Designing an antibody against an XRE-family helix-turn-helix protein

A positively charged arginine, with a lysine one helical turn away, marks this site on a helix-turn-helix XRE-family like protein. The binder is an antibody Fv. All structures are modelled, and every effect on binding is a computed judgment of the interface, not a measurement.

Target sequence: MNKRKSCVTYLYQDSLARRMKELGVSRSELATMTGLSPCTILTACNGRPVSVRTIAKILEHLQVDPSEEDDYWGIDPV

Starting design: VH: EVQLVQSGAEVKKPGASVKVSCKASGFTITDYDMHWVRQRPGQGLEWIGWIDPDEGKTMFDPKFQGKARITVDASISTAYLELSRLRSDDTAVYYCSRLYIGYWGQGTLVTVSS VL: AVVMTQTPLSLPVTLGQPASISCKSSQSLQKSGGSSYLNWFQQRPGQSPKRLIYLASSRASGVPDRFSGSGSGTDFTLKISRVEAEDLGVYYCWQNVQYPITFGQGTKLEIK

In silico complex, binder last:
């Protein structure tokens, strides 16, 4: 029986903080822009596991170019 | 490579409905909002609305509320725009788009004439 | 809703000459102390719109450096330093600060 691989996905804290500073976007504004809960935004901003959809939504609203997305998020085994 | 491929042109009579499809490839459709935009002949772009495909949540410009419906079938990576009670001034090219990053379908001409 | 107003609506040009298009919004497009969420699309005849400028002044991938965006708050400008034949078409400004998303009327760039 093959063991299923499990992963967590997350945003890199320093990349995300830098982008938000560049754009002048607060965590509160990011929650409003994305429609994500304040709790989810806090989790994401602290580099904790969030879904790929949460990552995608945040990066799109921060106008991250698709060619640069790999600089913002990672995948780790659990 | 990201692609959005839309269904072919439609000719409808006033009062009818139309359903335009938009097939996504090169990304997971449920990860991103899908927008719909129309362009009437000789006129500019009008935002219709968007869908969050993961939960099926939608939002519309008030002038399309109750007229437009947006859905997604994730199993075939396809988004849909349905327009009801068509009028001649609904004649337009309709686009699906990942709007913020500039990925667009080729557009679907819907012609409404008696 | 945020009203986006472009001027001019038609801009006749001579190839090799500069062009400038104005976009004004009825409300500020600026987030808290930061960038303005103002974008420009280019639409060539018979084609889908293409991303040109985002965040008022950032060029999208593959956009030549003869295109530049500027402005903040409510007043924005798109400039083309030397117009080429492939630049002909319609240019739209649009905002993604708040819903509903709104576009300017478009500016048609055409040969004199």
């Amino acid at each position: 029986m093959n063991k299923r691989k499990s992963c967590v996905t997350y945003l890199y804290q320093d990349s995300l903080a830098r982008r938000m500073k560049e754009l002048g976007v607060s965590r509160s504004e990011l929650a409003t822009m994305t429609g994500l809960s304040p709790c989810t935004i806090l989790t994401a901003c602290n580099g904790r596991p969030v879904s790929v959809r949460t990552i995608a939504k945040i990066l799109e609203h921060l106008q991250v170019d698709p060619s640069e997305e790999d600089d913002y998020w990672g995948i780790d085994p659990v | 490579e990201v692609q959005l491929v839309q269904s072919g042109a439609e000719v409808k009579k006033p009062g009818a409905s139309v359903k335009v499809s938009c097939k996504a490839s090169g990304f997971t459709i449920t990860d991103y909002d899908m927008h719909w935009v129309r362009q009437r002949p000789g006129q500019g772009l009008e935002w219709i609305g968007w869908i969050d495909p993961d939960e099926g949540k939608t939002m519309f410009d008030p002038k399309f509320q109750g007229k437009a419906r947006i859905t997604v079938d994730a199993s075939i990576s396809t988004a849909y725009l349905e327009l009801s009670r068509l009028r001649s001034d609904d004649t337009a090219v309709y686009y699906c788009s990942r709007l913020y990053i500039g990925y667009w379908g080729q557009g679907t001409l819907v012609t409404v004439s008696s | 809703a945020v009203v986006m107003t472009q001027t001019p609506l038609s801009l006749p040009v001579t190839l090799g000459q500069p062009a400038s298009i104005s976009c004004k919004s009825s409300q500020s497009l600026q987030k808290s102390g930061g960038s303005s969420y103002l974008n420009w699309f280019q639409q060539r005849p018979g084609q889908s719109p293409k991303r040109l400028i985002y965040l008022a002044s950032s060029r999208a991938s593959g956009v030549p450096d003869r295109f530049s965006g500027s402005g903040s708050g409510t007043d924005f400008t798109l400039k083309i330093s030397r117009v080429e034949a492939e630049d002909l078409g319609v240019y739209y400004c649009w905002q993604n600060v708040q819903y509903p998303i709104t576009f300017g009327q478009g500016t048609k760039l055409e040969i004199k």

Numbering runs sequentially along each chain. Antibody residues are labelled heavy or light, and all others are the target's. Each trial is made on, and compared with, the running best, initially the starting design.

Trial 1. Heavy Tyr103, in CDR-H3, grazes Pro66. What happens with valine in its place? Prediction: the design ranks about the same, and the replacement is dropped. Valine makes no lasting target contact, which suggests the ring contributes little.

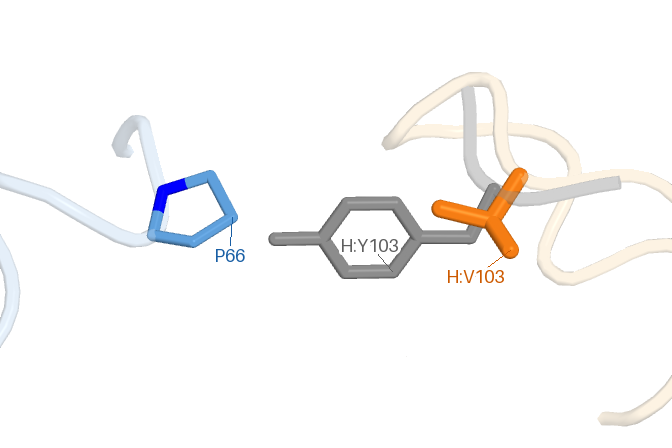
Valine in place of heavy Tyr103 near Pro66, with the old side chain gray, the new one orange and target residues blue. The close-ups each come from a single predicted structure, whose polar contacts are dashed; the discussion ignores those that don't recur across predictions.

Trial 2. Heavy Thr30 brushes Arg53, and light Asn39 brushes Gln63. How does the design fare with glutamine and aspartate in their respective places? Prediction: it ranks worse and is set aside. No reliable pose emerges, and such faint original contacts do not explain the result.

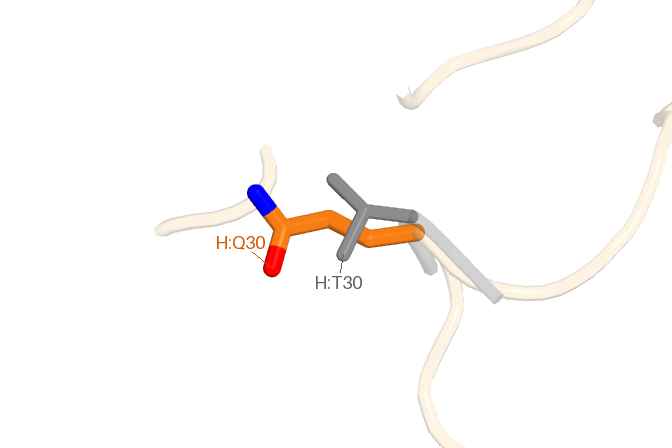
Glutamine in place of heavy Thr30, with no target residue near enough to draw.

Trial 3. In CDR-H1, heavy Asp31 lightly touches Val52, Arg53 and Ala56, while heavy Tyr32 rests on Ala56. What follows from lysine in place of the aspartate and leucine in place of the tyrosine? Prediction: a large loss, so neither stays. The binding pose becomes uncertain. Lysine may be repelled by Arg53, and leucine may cover Ala56 less well than a ring.

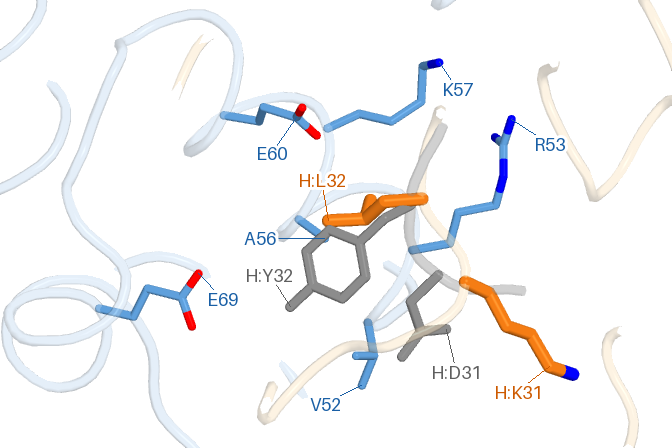
Lysine in place of heavy Asp31 and leucine in place of heavy Tyr32, with Val52, Arg53, Ala56, Lys57 and Glu60.

Trial 4. Heavy Asp52, in CDR-H2, forms salt bridges with Arg53 and Lys57, and light Asn96, in CDR-L3, hydrogen-bonds to Gln63. What do glutamine and histidine do in their respective places? Prediction: the pair ranks far worse and is discarded. The model cannot place the antibody convincingly. Neutral glutamine cannot form salt bridges, a plausible cause, though histidine may also fit poorly beside Gln63.

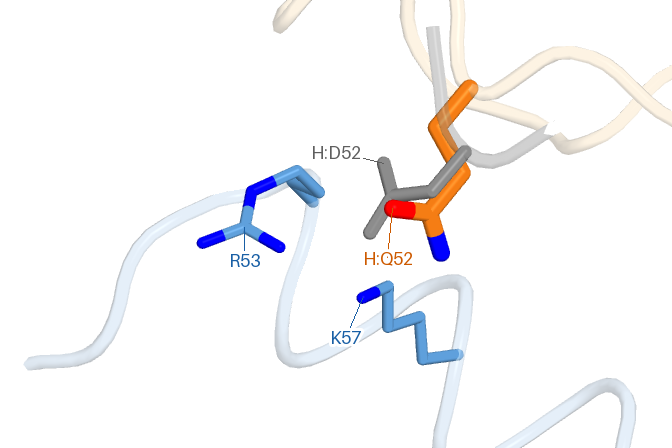
Glutamine in place of heavy Asp52, beside Arg53 and Lys57.

Trial 5. Heavy Asp31 only skims Val52, Arg53 and Ala56. What about tyrosine in its place? Prediction: affinity is much higher, and this becomes the running best. The ring lies against Arg53 and Ala56, probably covering the arginine's hydrocarbon stem and the alanine's methyl group better than a short acid can. Nearby, heavy Tyr32 reaches Glu60 and heavy Asp33 hydrogen-bonds to His61, while heavy Asp52 loses its bridge to Arg53.

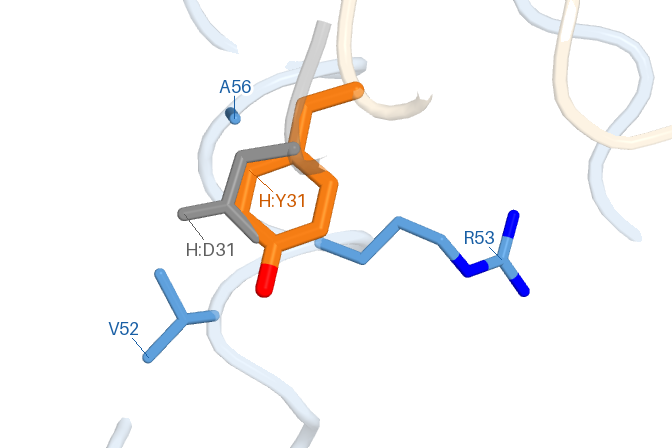
Tyrosine in place of heavy Asp31, with Val52, Arg53 and Ala56.

Trial 6. Heavy Tyr31 rests on Arg53 and Ala56, heavy Ile101 meets Pro66, and light Tyr99 has no regular target partner. What comes of aspartate, threonine and lysine in their respective places? Prediction: the design ranks far worse, and the running best stands. Threonine still meets Pro66 and lysine grazes His61, but aspartate only skims the helix. Undoing the previous replacement likely explains much of the loss.

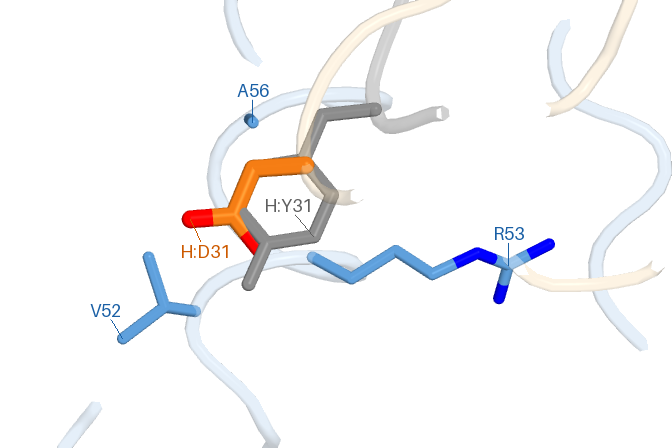
Aspartate in place of heavy Tyr31, with Val52, Arg53 and Ala56.

Trial 7. Heavy Tyr31 covers Arg53 and Ala56, and heavy Asp54 lies against Arg53 and forms a salt bridge with it. What is the effect of glycine in place of the former and tyrosine in place of the latter? Prediction: much lower affinity, so neither is kept. No dependable pose is found. Arg53 loses both a ring and an acid from its surroundings, and either could matter.

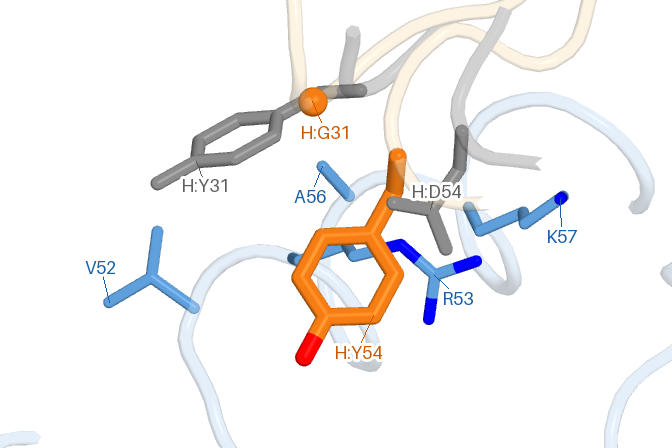
Glycine in place of heavy Tyr31 and tyrosine in place of heavy Asp54, with Val52, Arg53, Ala56 and Lys57.

Trial 8. Heavy Arg98 pairs with Glu60, light Ser35 hydrogen-bonds to the Glu22 backbone, and light Ser61 brushes Asp65 and Ser67. How do glutamine, valine and arginine fare in their respective places? Prediction: together they bring a large loss and are dropped. The pose is unresolved. Losing the Glu60 salt bridge or the serine hydroxyl at Glu22 could be responsible.

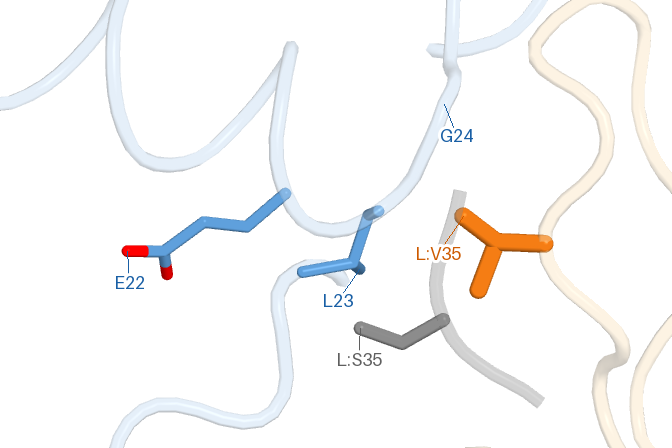
Valine in place of light Ser35, with Glu22, Leu23 and Gly24.

Trial 9. Light Tyr37, in CDR-L1, leans on Leu23 and hydrogen-bonds to its backbone. What happens with phenylalanine in its place? Prediction: affinity is essentially unchanged, and tyrosine stays. Phenylalanine contacts both Leu23 and Met33, so the hydroxyl appears dispensable among these nonpolar neighbors.

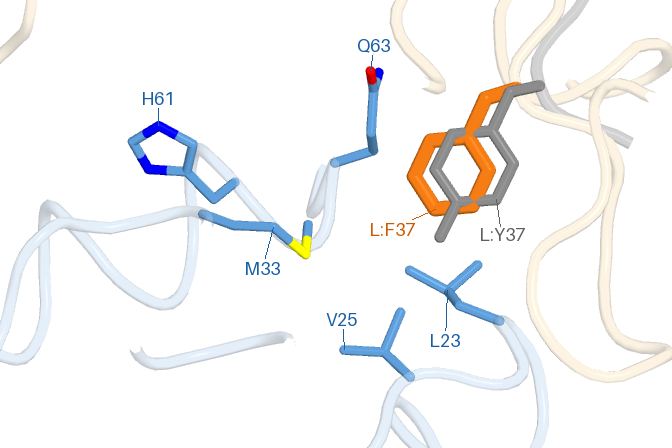
Phenylalanine in place of light Tyr37, with Leu23, Val25, Met33, His61 and Gln63.

Trial 10. Heavy Tyr32 lies on Ala56 and Glu60, light Ser35 bonds to the Glu22 backbone, and light Leu55 sits against Leu23 and Gln63. What results from histidine, tyrosine and tryptophan in their respective places? Prediction: the variant ranks far worse and is left behind. Histidine keeps Ala56 and hydrogen-bonds to Glu60, and tryptophan keeps the leucine's partners. The new tyrosine presses on Glu22 and Leu23 without the serine's hydrogen bonds, and light Tyr37 stops packing against Leu23. The added bulk may unsettle CDR-L1.

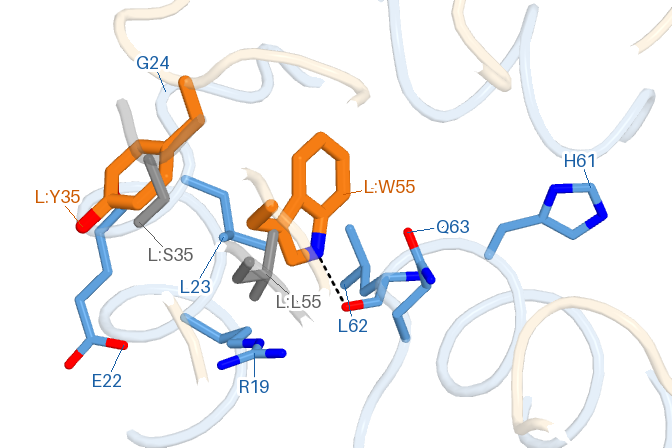
Tryptophan in place of light Leu55 and tyrosine in place of light Ser35, with Arg19, Glu22, Leu23, Gly24 and Gln63.

Trial 11. Light Lys31 rests against Gly24, and light Ser35 bonds to the Glu22 backbone. What about serine in place of the lysine and glutamine in place of the serine? Prediction: affinity falls sharply, and both are dropped. The model settles on no clear pose. A small hydroxyl may suit the close approach to Glu22 best, although light Ser35 has never been changed alone.

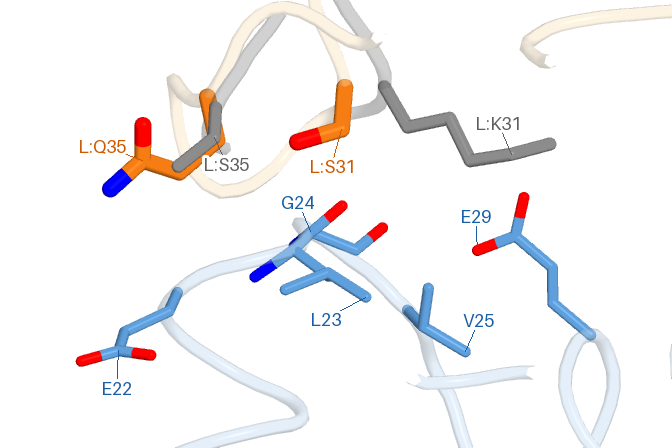
Serine in place of light Lys31 and glutamine in place of light Ser35, overlaid on the earlier design's pose, with Glu22, Leu23, Gly24, Val25 and Glu29.

Trial 12. Heavy Ile101 sits against Pro66, heavy Tyr103 grazes it, and light Leu55 contacts Leu23 and Gln63. What do asparagine, arginine and glycine do in their respective places? Prediction: they rank far worse, leaving the running best unchanged. No trustworthy pose remains. Since trial 1 found the tyrosine expendable, the likelier cause is lost nonpolar contact from the isoleucine or leucine.

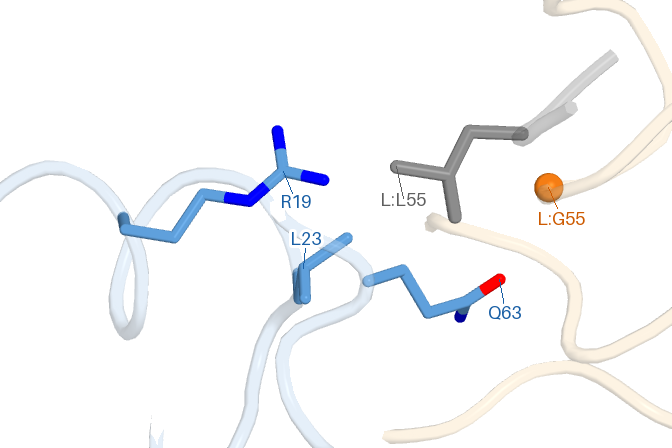
Glycine in place of light Leu55, with Arg19, Leu23 and Gln63.

Trial 13. Heavy Asp33 hydrogen-bonds to His61 and has a backbone hydrogen bond with Glu60, whose like charge lies close by. What happens with glycine in its place? Prediction: a large loss, so aspartate stays. The pose is no longer well defined. Any relief from repulsion seems outweighed by having no side chain to reach His61, or by a looser loop.

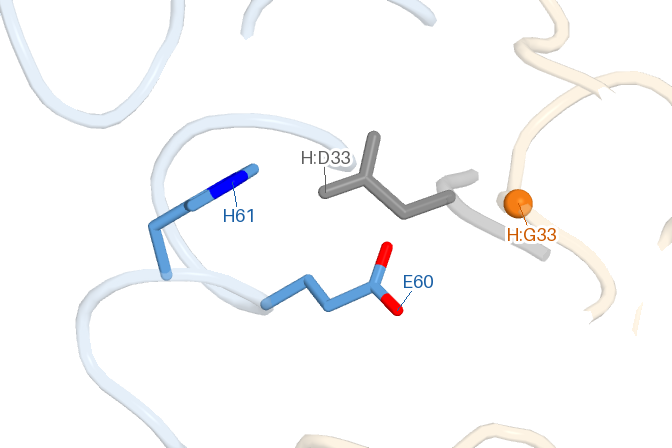
Glycine in place of heavy Asp33, with Glu60 and His61.

Trial 14. Heavy Asp54 touches and charge-pairs with Arg53, and heavy Ile101 contacts Pro66. How does the design fare with glutamate and valine in their respective places? Prediction: it ranks better and becomes the running best. Valine keeps Pro66. Glutamate touches Arg53 without a salt bridge, while heavy Asp52 and heavy Glu55 each gain one with it. That rearrangement may help, but neither replacement can be credited alone.

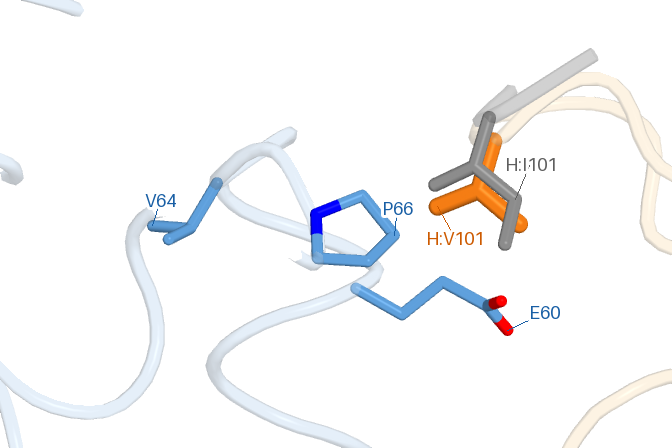
Valine in place of heavy Ile101, with Glu60, Val64 and Pro66.

Trial 15. Heavy Asp33 now pairs with Lys57 and hydrogen-bonds to His61, heavy Glu54 touches Arg53, and light Tyr37 leans on Leu23 and bonds to its backbone. What follows from tryptophan, aspartate and phenylalanine in their respective places? Prediction: affinity is higher, and all three are kept. Tryptophan lies against Thr34 and His61, and phenylalanine against Leu23 and Met33. The restored aspartate bridges Arg53 and Lys57, as heavy Asp52 and heavy Glu55 release Arg53. Tryptophan's broad surface plausibly helps while the aspartate takes over at Lys57, though their effects are not separated.

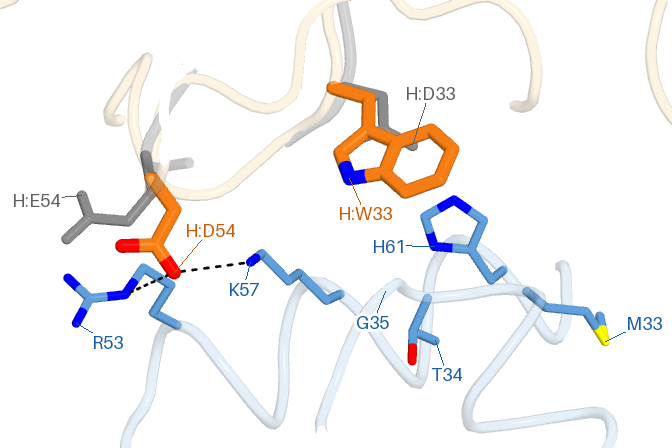
Tryptophan in place of heavy Asp33 and aspartate in place of heavy Glu54, with Met33, Thr34, Gly35, Arg53, Lys57 and His61.

The overall best comes from trial 15. It carries heavy Tyr31, heavy Trp33, heavy Val101 and light Phe37, and ranks far better than the start, with a confidently modelled interface.

Final design: VH: EVQLVQSGAEVKKPGASVKVSCKASGFTITYYWMHWVRQRPGQGLEWIGWIDPDEGKTMFDPKFQGKARITVDASISTAYLELSRLRSDDTAVYYCSRLYVGYWGQGTLVTVSS VL: AVVMTQTPLSLPVTLGQPASISCKSSQSLQKSGGSSFLNWFQQRPGQSPKRLIYLASSRASGVPDRFSGSGSGTDFTLKISRVEAEDLGVYYCWQNVQYPITFGQGTKLEIK

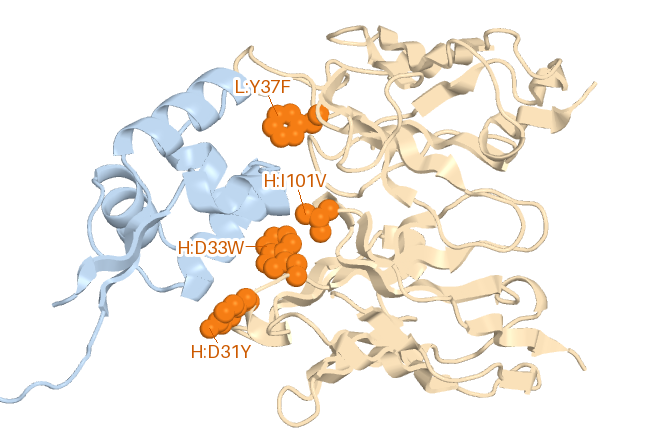
The whole final complex, with the target pale blue, the binder pale orange and side chains that differ from the start as orange spheres.

The predictions favor aromatic rings along the helix running from Val52 to His61. Tyrosine at heavy 31, against Arg53, has the clearest support, joined by heavy Tyr32 on Ala56 and Glu60, and heavy Trp33 on Thr34 and His61. Around them, the favored design matches charges: acids at heavy 52 and 54 face Lys57 and Arg53, heavy Arg98 faces Glu60, and light Arg51 faces Asp65.

Elsewhere the predictions favor modest nonpolar side chains, with valine or isoleucine at heavy 101 for Pro66 and leucine at light 55 for Leu23. Either ring serves at light 37. Small polar residues complete the site: light Ser35 at the Glu22 backbone, and light Asn39 and light Asn96 at Gln63. Avoid glycine at heavy 33 and, on the weaker evidence of combined replacements, lysine or glycine at heavy 31, neutralizing the charge pairs, or enlarging light Ser35.